# Side-chain swaps in a nanobody against a TusE/DsrC/DsvC protein

The target is a sulfur relay protein of the TusE/DsrC/DsvC family, from Alphaproteobacteria. The site lies mostly near its N-terminus, where loops and helices present both hydrophobic side chains and glutamates.

Target sequence: MTAVALKREEPTLLDDDGLITDFSFWTEELARELAREEGIGDLGETHWAVIRALRNEYERMAAISSMRNVCHQAGIDRRAINDLFGYCLVAWRVAGLPNPGEEAKSYLSGM

Starting nanobody (VHH): QVQLVESGGGLVQAGGSLRLSCAASGSSTVIILEGWYRQAPGKQRELVATIKGNGSTKYADSVKGRFTISRDNAKNTVYLQMNSLKPEDTAVYYCRHYVYSRGRNIDYWGQGTQVTVSS

Predicted complex (target, then binder):
């Protein structure tokens, strides 16, 4: 069988920074795989609650730049983020939120 | 490593129906996109129908209302139900299984199955 070249830029799931390219590509299976990559292990009920809170907050917001403090805005305790994910950018990634740009990423990695 | 097994092609009269199946076997993966593409002689391969990991679907305009893509997660199998077939649907149909695994996007293609619609 001869390979057929369908040459065009194929969609990617994650960009070069490891963040989802389209909010709608996210699935729970992706979240589990990303959690494994981040060293979090299995996702429990409290992880899923944070993930859902972040995804809901993203859907409510008109501008991604206003989400540089999303974990706090979603009412998630800073200790819980630390214990469950390490810092907010990790939670952001596992929850499948798109790349917010370098400035916002800096704030999210500081949390 | 994923292997794809396509089935369901063949010869059918215009107006008839066929159901293509594509079963994926191998390691567990995160599905980005599955779908069916077709290539008629002398033409480039074209999208027929796709289904994303989240379940959303997309169809070529020429098959909307006649073809339906679906997935059975328990069997790891994607289907293309083809109704009201026309001679213009004659082509080799390829299934696509595009996945994310261990930090990489990996594109798998079936070997193709012939669909021939006679008038």
């Amino acid at each position: 069988m001869t390979a057929v070249a369908l040459k065009r830029e194929e969609p990617t799931l994650l960009d070069d920074d490891g963040l989802i390219t389209d909010f709608s590509f996210w699935t729970e299976e992706l979240a589990r795989e990303l959690a494994r990559e981040e060293g979090i292990g299995d996702l429990g009920e409290t992880h899923w609650a944070v993930i859902r809170a972040l995804r809901n907050e993203y859907e409510r917001m008109a501008a991604i730049s206003s989400m540089r403090n999303v974990c706090h805005q979603a009412g998630i305790d800073r200790r819980a983020i630390n214990d469950l994910f390490g810092y907010c950018l990790v939670a952001w990634r596992v929850a499948g939120l798109p790349n917010p740009g370098e400035e916002a990423k800096s704030y999210l990695s500081g949390m | 490593q994923v292997q794809l097994v396509e089935s369901g092609g063949g010869l059918v009269q215009a107006g008839g129906s066929l159901r293509l199946s594509c079963a994926a076997s191998g390691s567990s993966t995160v599905i980005i996109l599955e779908g069916w593409y077709r290539q008629a002689p002398g033409k480039q391969r074209e999208l027929v129908a796709t289904i994303k990991g989240n379940g959303s679907t997309k169809y070529a305009d020429s098959v909307k209302g006649r073809f339906t893509i679906s997935r059975d997660n328990a069997k790891n199998t994607v289907y293309l139900q083809m109704n009201s077939l026309k001679p213009e649907d004659t082509a080799v149909y390829y299934c696509r299984h595009y996945v994310y695994s261990r930090g990489r996007n990996i594109d798998y293609w079936g070997q193709g199955t012939q669909v021939t619609v006679s008038s």

Numbering is sequential along each chain, with no antibody scheme applied. Every structure and effect here is a model's prediction, plausible but not checked by experiment.

Swaps always refer to the binder, and each variant is compared with the parent sequence, meaning the best design so far. The starting nanobody has no dependable placement on the target.

## Y100->F, N105->L, I106->V

With these three CDR3 swaps, computed binding goes down. They remove a hydroxyl, replace an amide with a hydrophobic group and shorten a branched side chain. Neither design docks convincingly, so contacts cannot explain the loss.

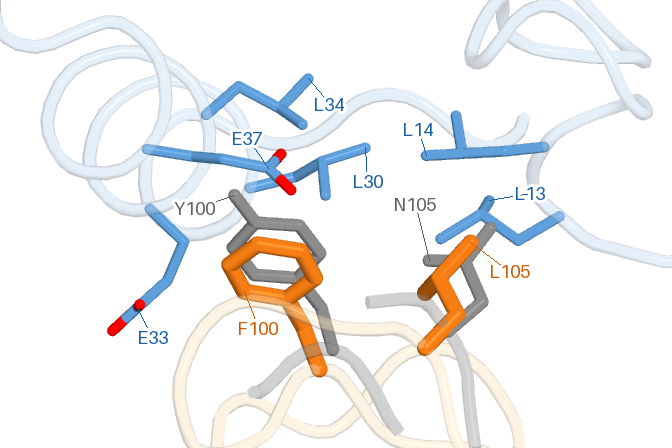
Y100->F and N105->L near target L13, L30 and E37, with the old binder overlaid on the new pose (old side chains gray, new ones orange, target residues blue). Each close-up shows one of several predicted models, with close polar atoms joined by dashes; the text follows the consensus of the predictions, so the two can differ.

## G53->S, Y100->H, R102->S

Changing G53 in CDR2 along with Y100 and R102 in CDR3 gives a poorer predicted binder. The variant gives up a flexible glycine and a positive charge, and carries a smaller, more polar ring. Its placement remains uncertain, leaving the cause open.

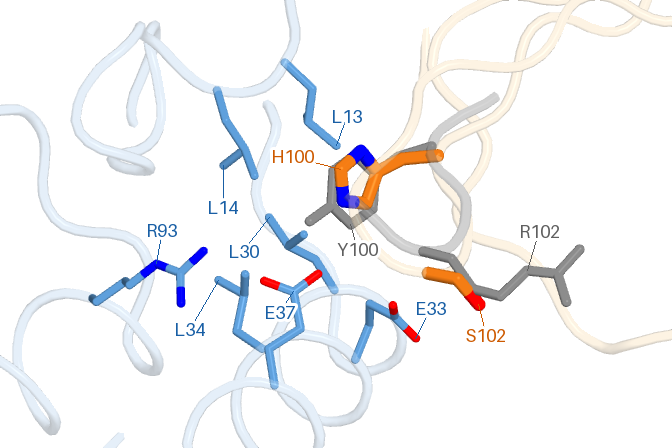
Y100->H and R102->S with target L13, L30, E33, E37 and R93.

## N105->F

Phenylalanine at CDR3 position 105 is predicted to destabilize the complex. This swap stands alone, so the cost belongs to exchanging a small amide for an aromatic ring, though there is no trustworthy pose to show why.

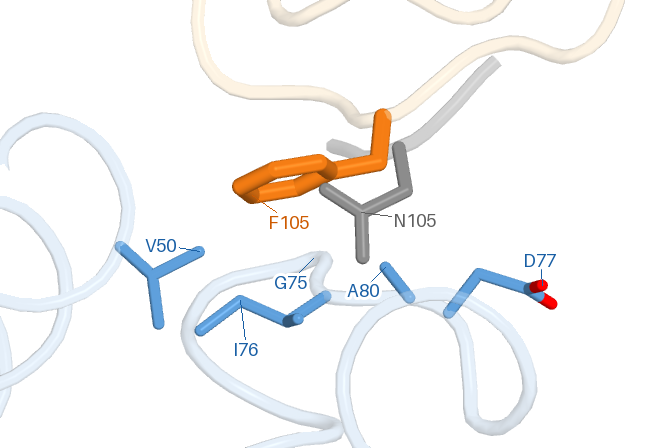
N105->F near target V50, I76 and D77, with the old binder overlaid on the new pose.

## G53->T, Y100->H, G103->Y

Predicted binding is reduced when histidine at 100 is combined with larger residues at 53 in CDR2 and 103 in CDR3. Replacing glycines restricts the shapes a loop can adopt, which might matter, but the model still finds no clear binding mode. The parent sequence remains the starting nanobody.

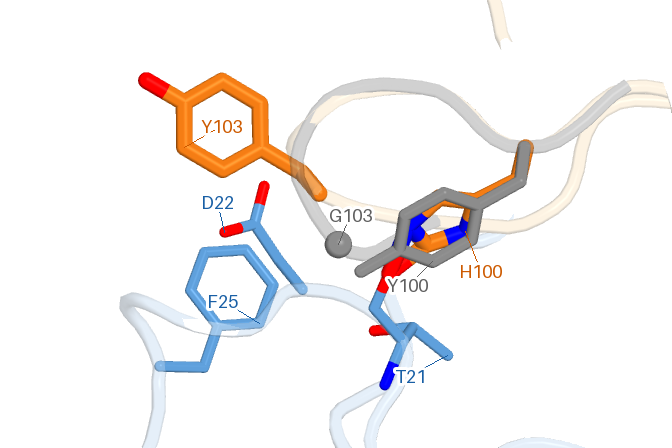
Y100->H and G103->Y near target T21, D22 and F25, with the old binder overlaid on the new pose.

## T57->I, K58->D, Y98->F

The modelled interface improves with these swaps, two in CDR2 and one in CDR3, and all three carry forward. A definite pose now emerges, with binder F98 resting against target P11. A ring without its hydroxyl is a reasonable partner for proline's nonpolar surface. Binder I57 and D58 make no lasting contact with the target, but they could act indirectly, so F98 cannot take sole credit.

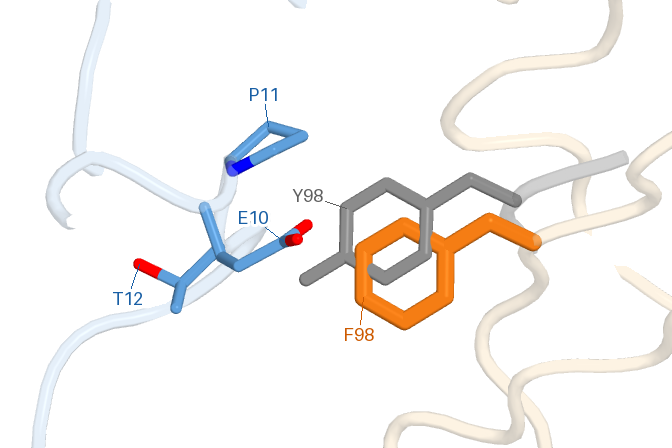
Y98->F beside target E10, P11 and T12.

## V30->I

Adding one carbon at CDR1 position 30 makes computed binding go down sharply. In the parent sequence, V30 sits against the helix bearing target E29, L30 and E33. With isoleucine, the model can no longer place the nanobody reliably. The contacts do not explain so large an effect, though the fit may be sensitive to shape in this sequence background.

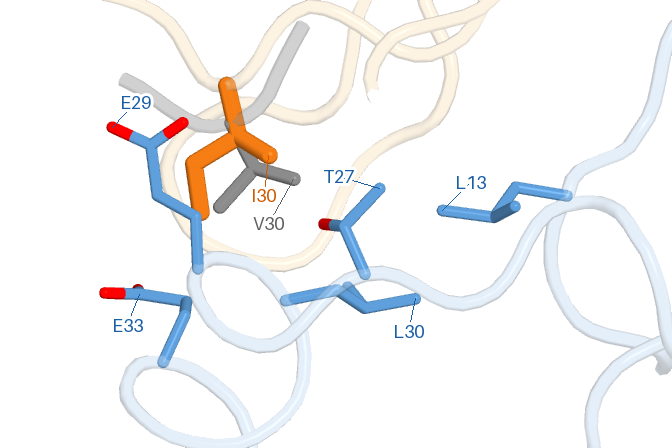
V30->I with target L13, T27, E29, L30 and E33.

## N105->S

Serine at CDR3 position 105 is predicted to stabilize the complex, and this variant becomes the parent sequence. The asparagine only grazes target T12 and L13, and the serine is similarly light on P11 and L13.

The larger change is a shift in pose. Binder I32 gains contact with target L30, binder K52 with target S24, and binder F98 with target L13. The smaller side chain probably helps by letting the rest of the binder settle against the site.

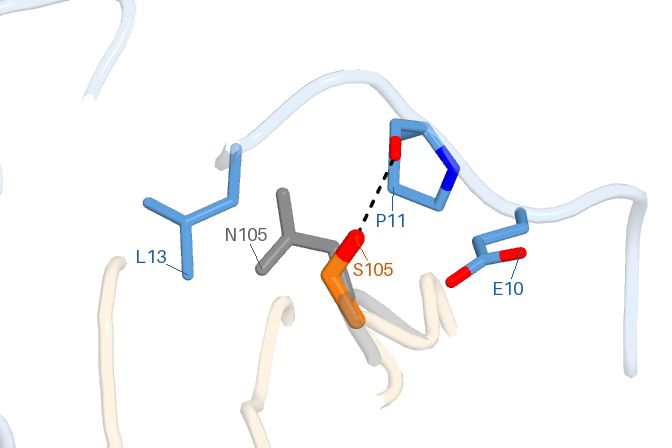
N105->S near target E10, P11 and L13, with the old binder overlaid on the new pose.

## G53->I, R102->S, I106->W

This combination of one CDR2 and two CDR3 swaps is a much poorer predicted binder. Beforehand, binder G53 brushes target T27, binder R102 lies at the edge of target E33 and E37, and binder I106 has no persistent partner. Afterward, the pose is uncertain. Crowding near T27 or losing a positive charge beside the glutamates could contribute, but the swaps cannot be separated.

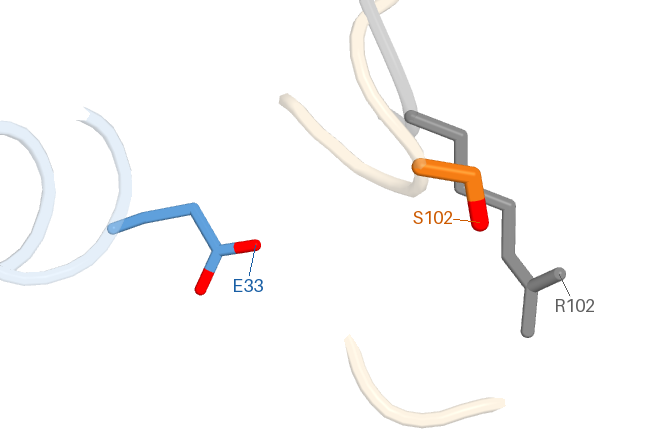
R102->S next to target E33.

## G53->D

With aspartate alone at CDR2 position 53, the modelled interface deteriorates badly. Where glycine skims target T27, aspartate presses against it, so closer contact is no guarantee of a better design. The loop may need glycine's small size or backbone freedom, and a carboxylate may be unwelcome near an acidic surface.

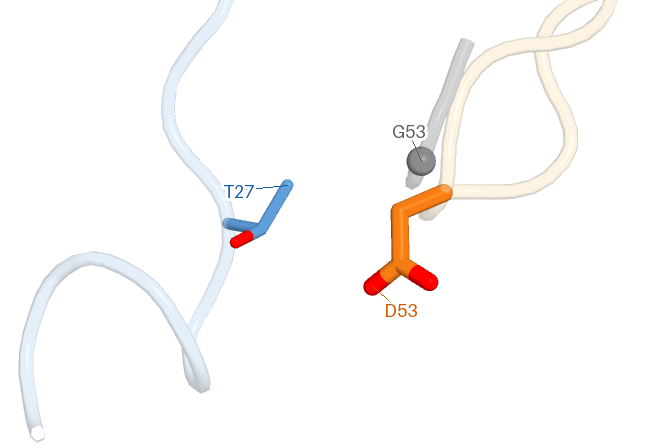
G53->D against target T27.

## S105->L

Predicted binding is greatly reduced by leucine at CDR3 position 105. Serine's light contact with target P11 and L13 gives way to an unresolved pose. Those nonpolar neighbors might seem to suit leucine, but the likelier reading is that space is limited. That agrees with serine outperforming asparagine and with the earlier loss from phenylalanine.

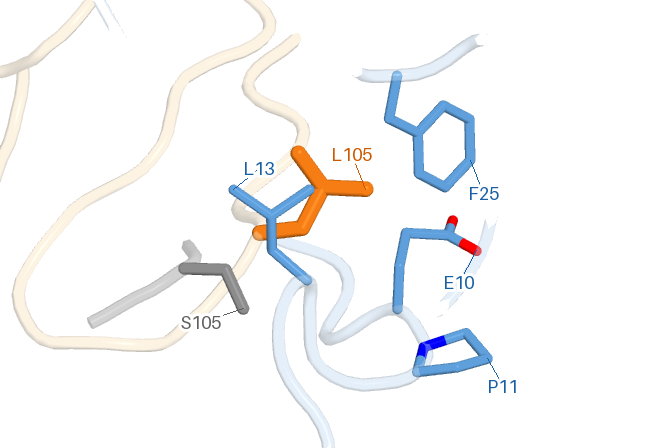
S105->L with target E10, P11, L13 and F25.

## V30->L, S105->T, I106->L

These conservative swaps in CDR1 and CDR3 are predicted to destabilize the complex severely. In the parent sequence, V30 leans on target E29 and L30, S105 just reaches target P11 and L13, and I106 has no regular contact. The variant has no settled pose. Extra bulk at 30 or 105 is a possible cause, though neither is isolated here.

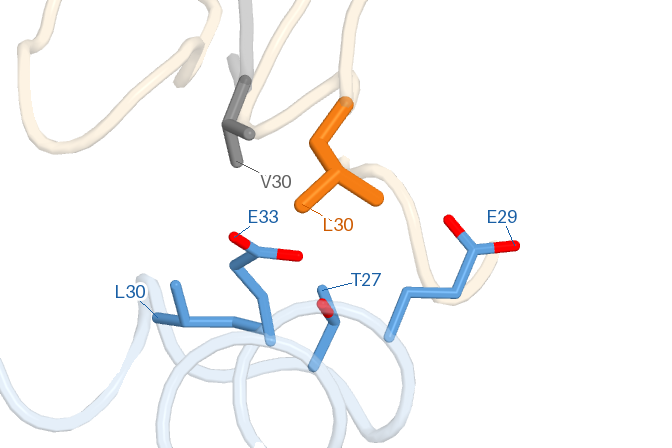
V30->L with target T27, E29, L30 and E33.

## I32->V, Y100->R, S105->A

Computed binding goes down steeply when this CDR1 swap and two CDR3 swaps are made together. In the parent sequence, I32 contacts target L13, F25 and L30, while S105 is peripheral. Binder Y100 lies against target L13, L14, L30, E33, L34 and E37, and hydrogen bonds to E37.

The variant loses its defined placement. Arginine could in principle pair with the glutamates, but it would replace an aromatic ring poorly among the leucines. That makes it a likely contributor, without clearing the other two swaps.

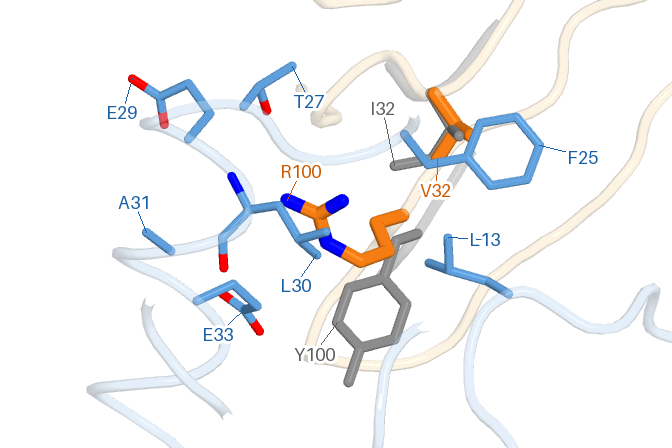
Y100->R and I32->V near target L13, F25, L30 and E33, with the variant overlaid on the earlier design's pose.

## V30->I, I32->V, L33->E

Predicted binding is improved by these three CDR1 swaps, and all enter the parent sequence. Binder I30 keeps valine's contacts with target E29 and L30 and adds target E33. Binder V32 holds target L13 and F25 but releases L30. Binder E33, like the leucine before it, only skims target F25.

The pose shifts, with two apparent costs: binder K52 loses a hydrogen bond to target S24, and binder D107 approaches the like-charged target E10.

Both V30->I and I32->V appeared earlier in losing variants, so context matters. Shrinking position 32 may make room for a larger residue at 30, but L33->E or the serine now at 105 could also account for the difference.

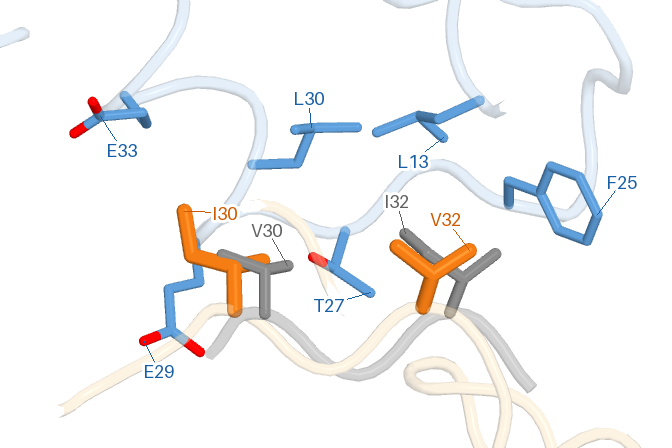
V30->I and I32->V with target L13, F25, E29, L30 and E33.

## I30->H

Histidine at CDR1 position 30 makes a far poorer predicted binder. Of isoleucine's partners, target E29, L30 and E33, it retains only E29. Binder Y100 also stops packing against target E37. A flat, polar ring seems a poor substitute for an aliphatic group beside target L30, and the disturbance reaches CDR3.

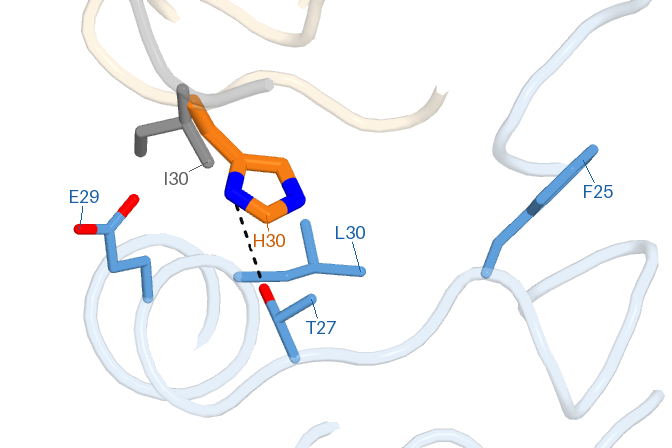
I30->H near target F25, T27, E29 and L30, with the old binder overlaid on the new pose.

## T29->N, I30->R, R102->Y

The modelled interface deteriorates markedly with these two CDR1 swaps and one in CDR3. Binder T29 and R102 had only glancing contacts with target E29 and E33, respectively, whereas I30 sat firmly on the helix. No reliable pose remains. Any attraction between the new arginine and the glutamates apparently fails to offset the combined changes.

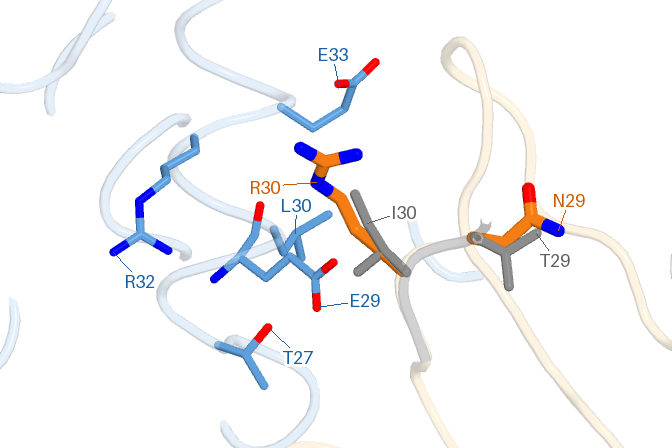
I30->R and T29->N near target E29, L30 and E33, with the variant overlaid on the earlier design's pose.

## F98->H, Y100->H, S105->T

These CDR3 swaps send computed binding far down. In the parent sequence, F98 covers target T12, L13 and F25, Y100 spans the leucines and bonds to target E37, and S105 rests on target L13. The variant cannot be docked with confidence. Smaller, more polar rings probably cover this hydrophobic patch less well, although threonine may share the responsibility.

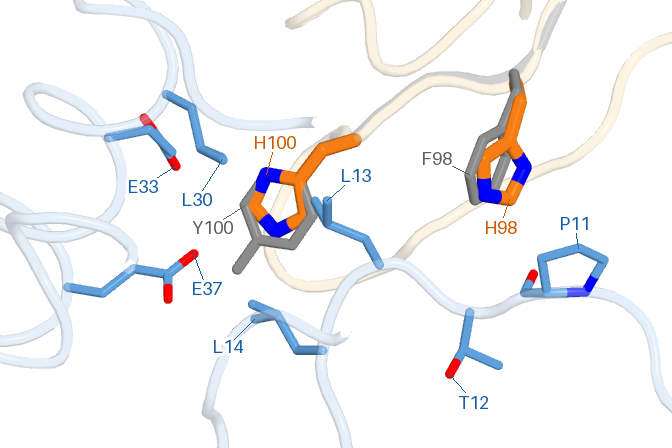
Y100->H and F98->H near target T12, L13, L30 and E37, with the variant overlaid on the earlier design's pose.

## I30->Y, R96->Y, G103->K

This set, spanning CDR1 and CDR3, is predicted to destabilize the complex strongly. Binder I30's fit against target E29, L30 and E33 is lost to an uncertain pose, as are the faint contacts of binder R96 with target P11 and binder G103 with target E37. A bulky ring at 30 is a plausible cause, given the histidine result, but it is not tested alone.

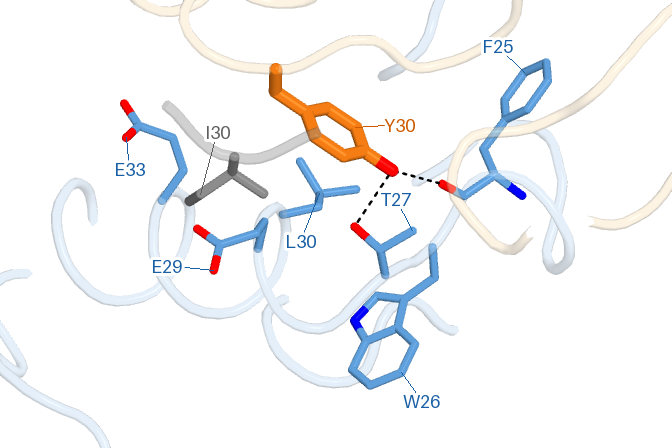
I30->Y with target F25, T27, E29, L30 and E33.

## The best design and what this target wants

The best design carries V30->I, I32->V, L33->E, T57->I, K58->D, Y98->F and N105->S. It is a far better predicted binder than the start, although confidence in its interface is only moderate.

Final sequence: QVQLVESGGGLVQAGGSLRLSCAASGSSTIIVEEGWYRQAPGKQRELVATIKGNGSIDYADSVKGRFTISRDNAKNTVYLQMNSLKPEDTAVYYCRHFVYSRGRSIDYWGQGTQVTVSS

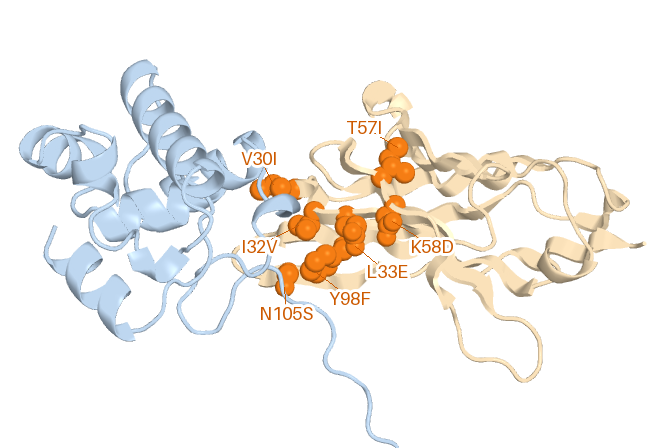
The final complex, with the target pale blue, the binder pale orange and side chains that differ from the start as orange spheres.

The predictions favor covering the hydrophobic patch around target L13, F25 and L30 with aromatic and compact aliphatic groups. In CDR3, F98 covers target T12, L13 and F25, while tyrosine at 100 suits the mixed surface, placing its ring among the leucines and hydrogen bonding to target E37. Every replacement of Y100 fares worse, though always alongside other swaps. Position 105 does best with serine, next to target L13.

In CDR1, the favored pair is I30 on the target helix and V32 against target L13 and F25, a combination that arrives together with binder E33. In CDR2, K52 rests on target S24 and F25, N54 hydrogen bonds to the backbone of target S24, and position 53 is best left as glycine.

The predictions argue against bulk at 105, aspartate at 53, and rings or charge at 30, where the single-swap evidence is histidine. They also caution against trading the CDR3 aromatics for more polar residues. Binder D107 remains close to target E10, a possible repulsion whose removal is untested.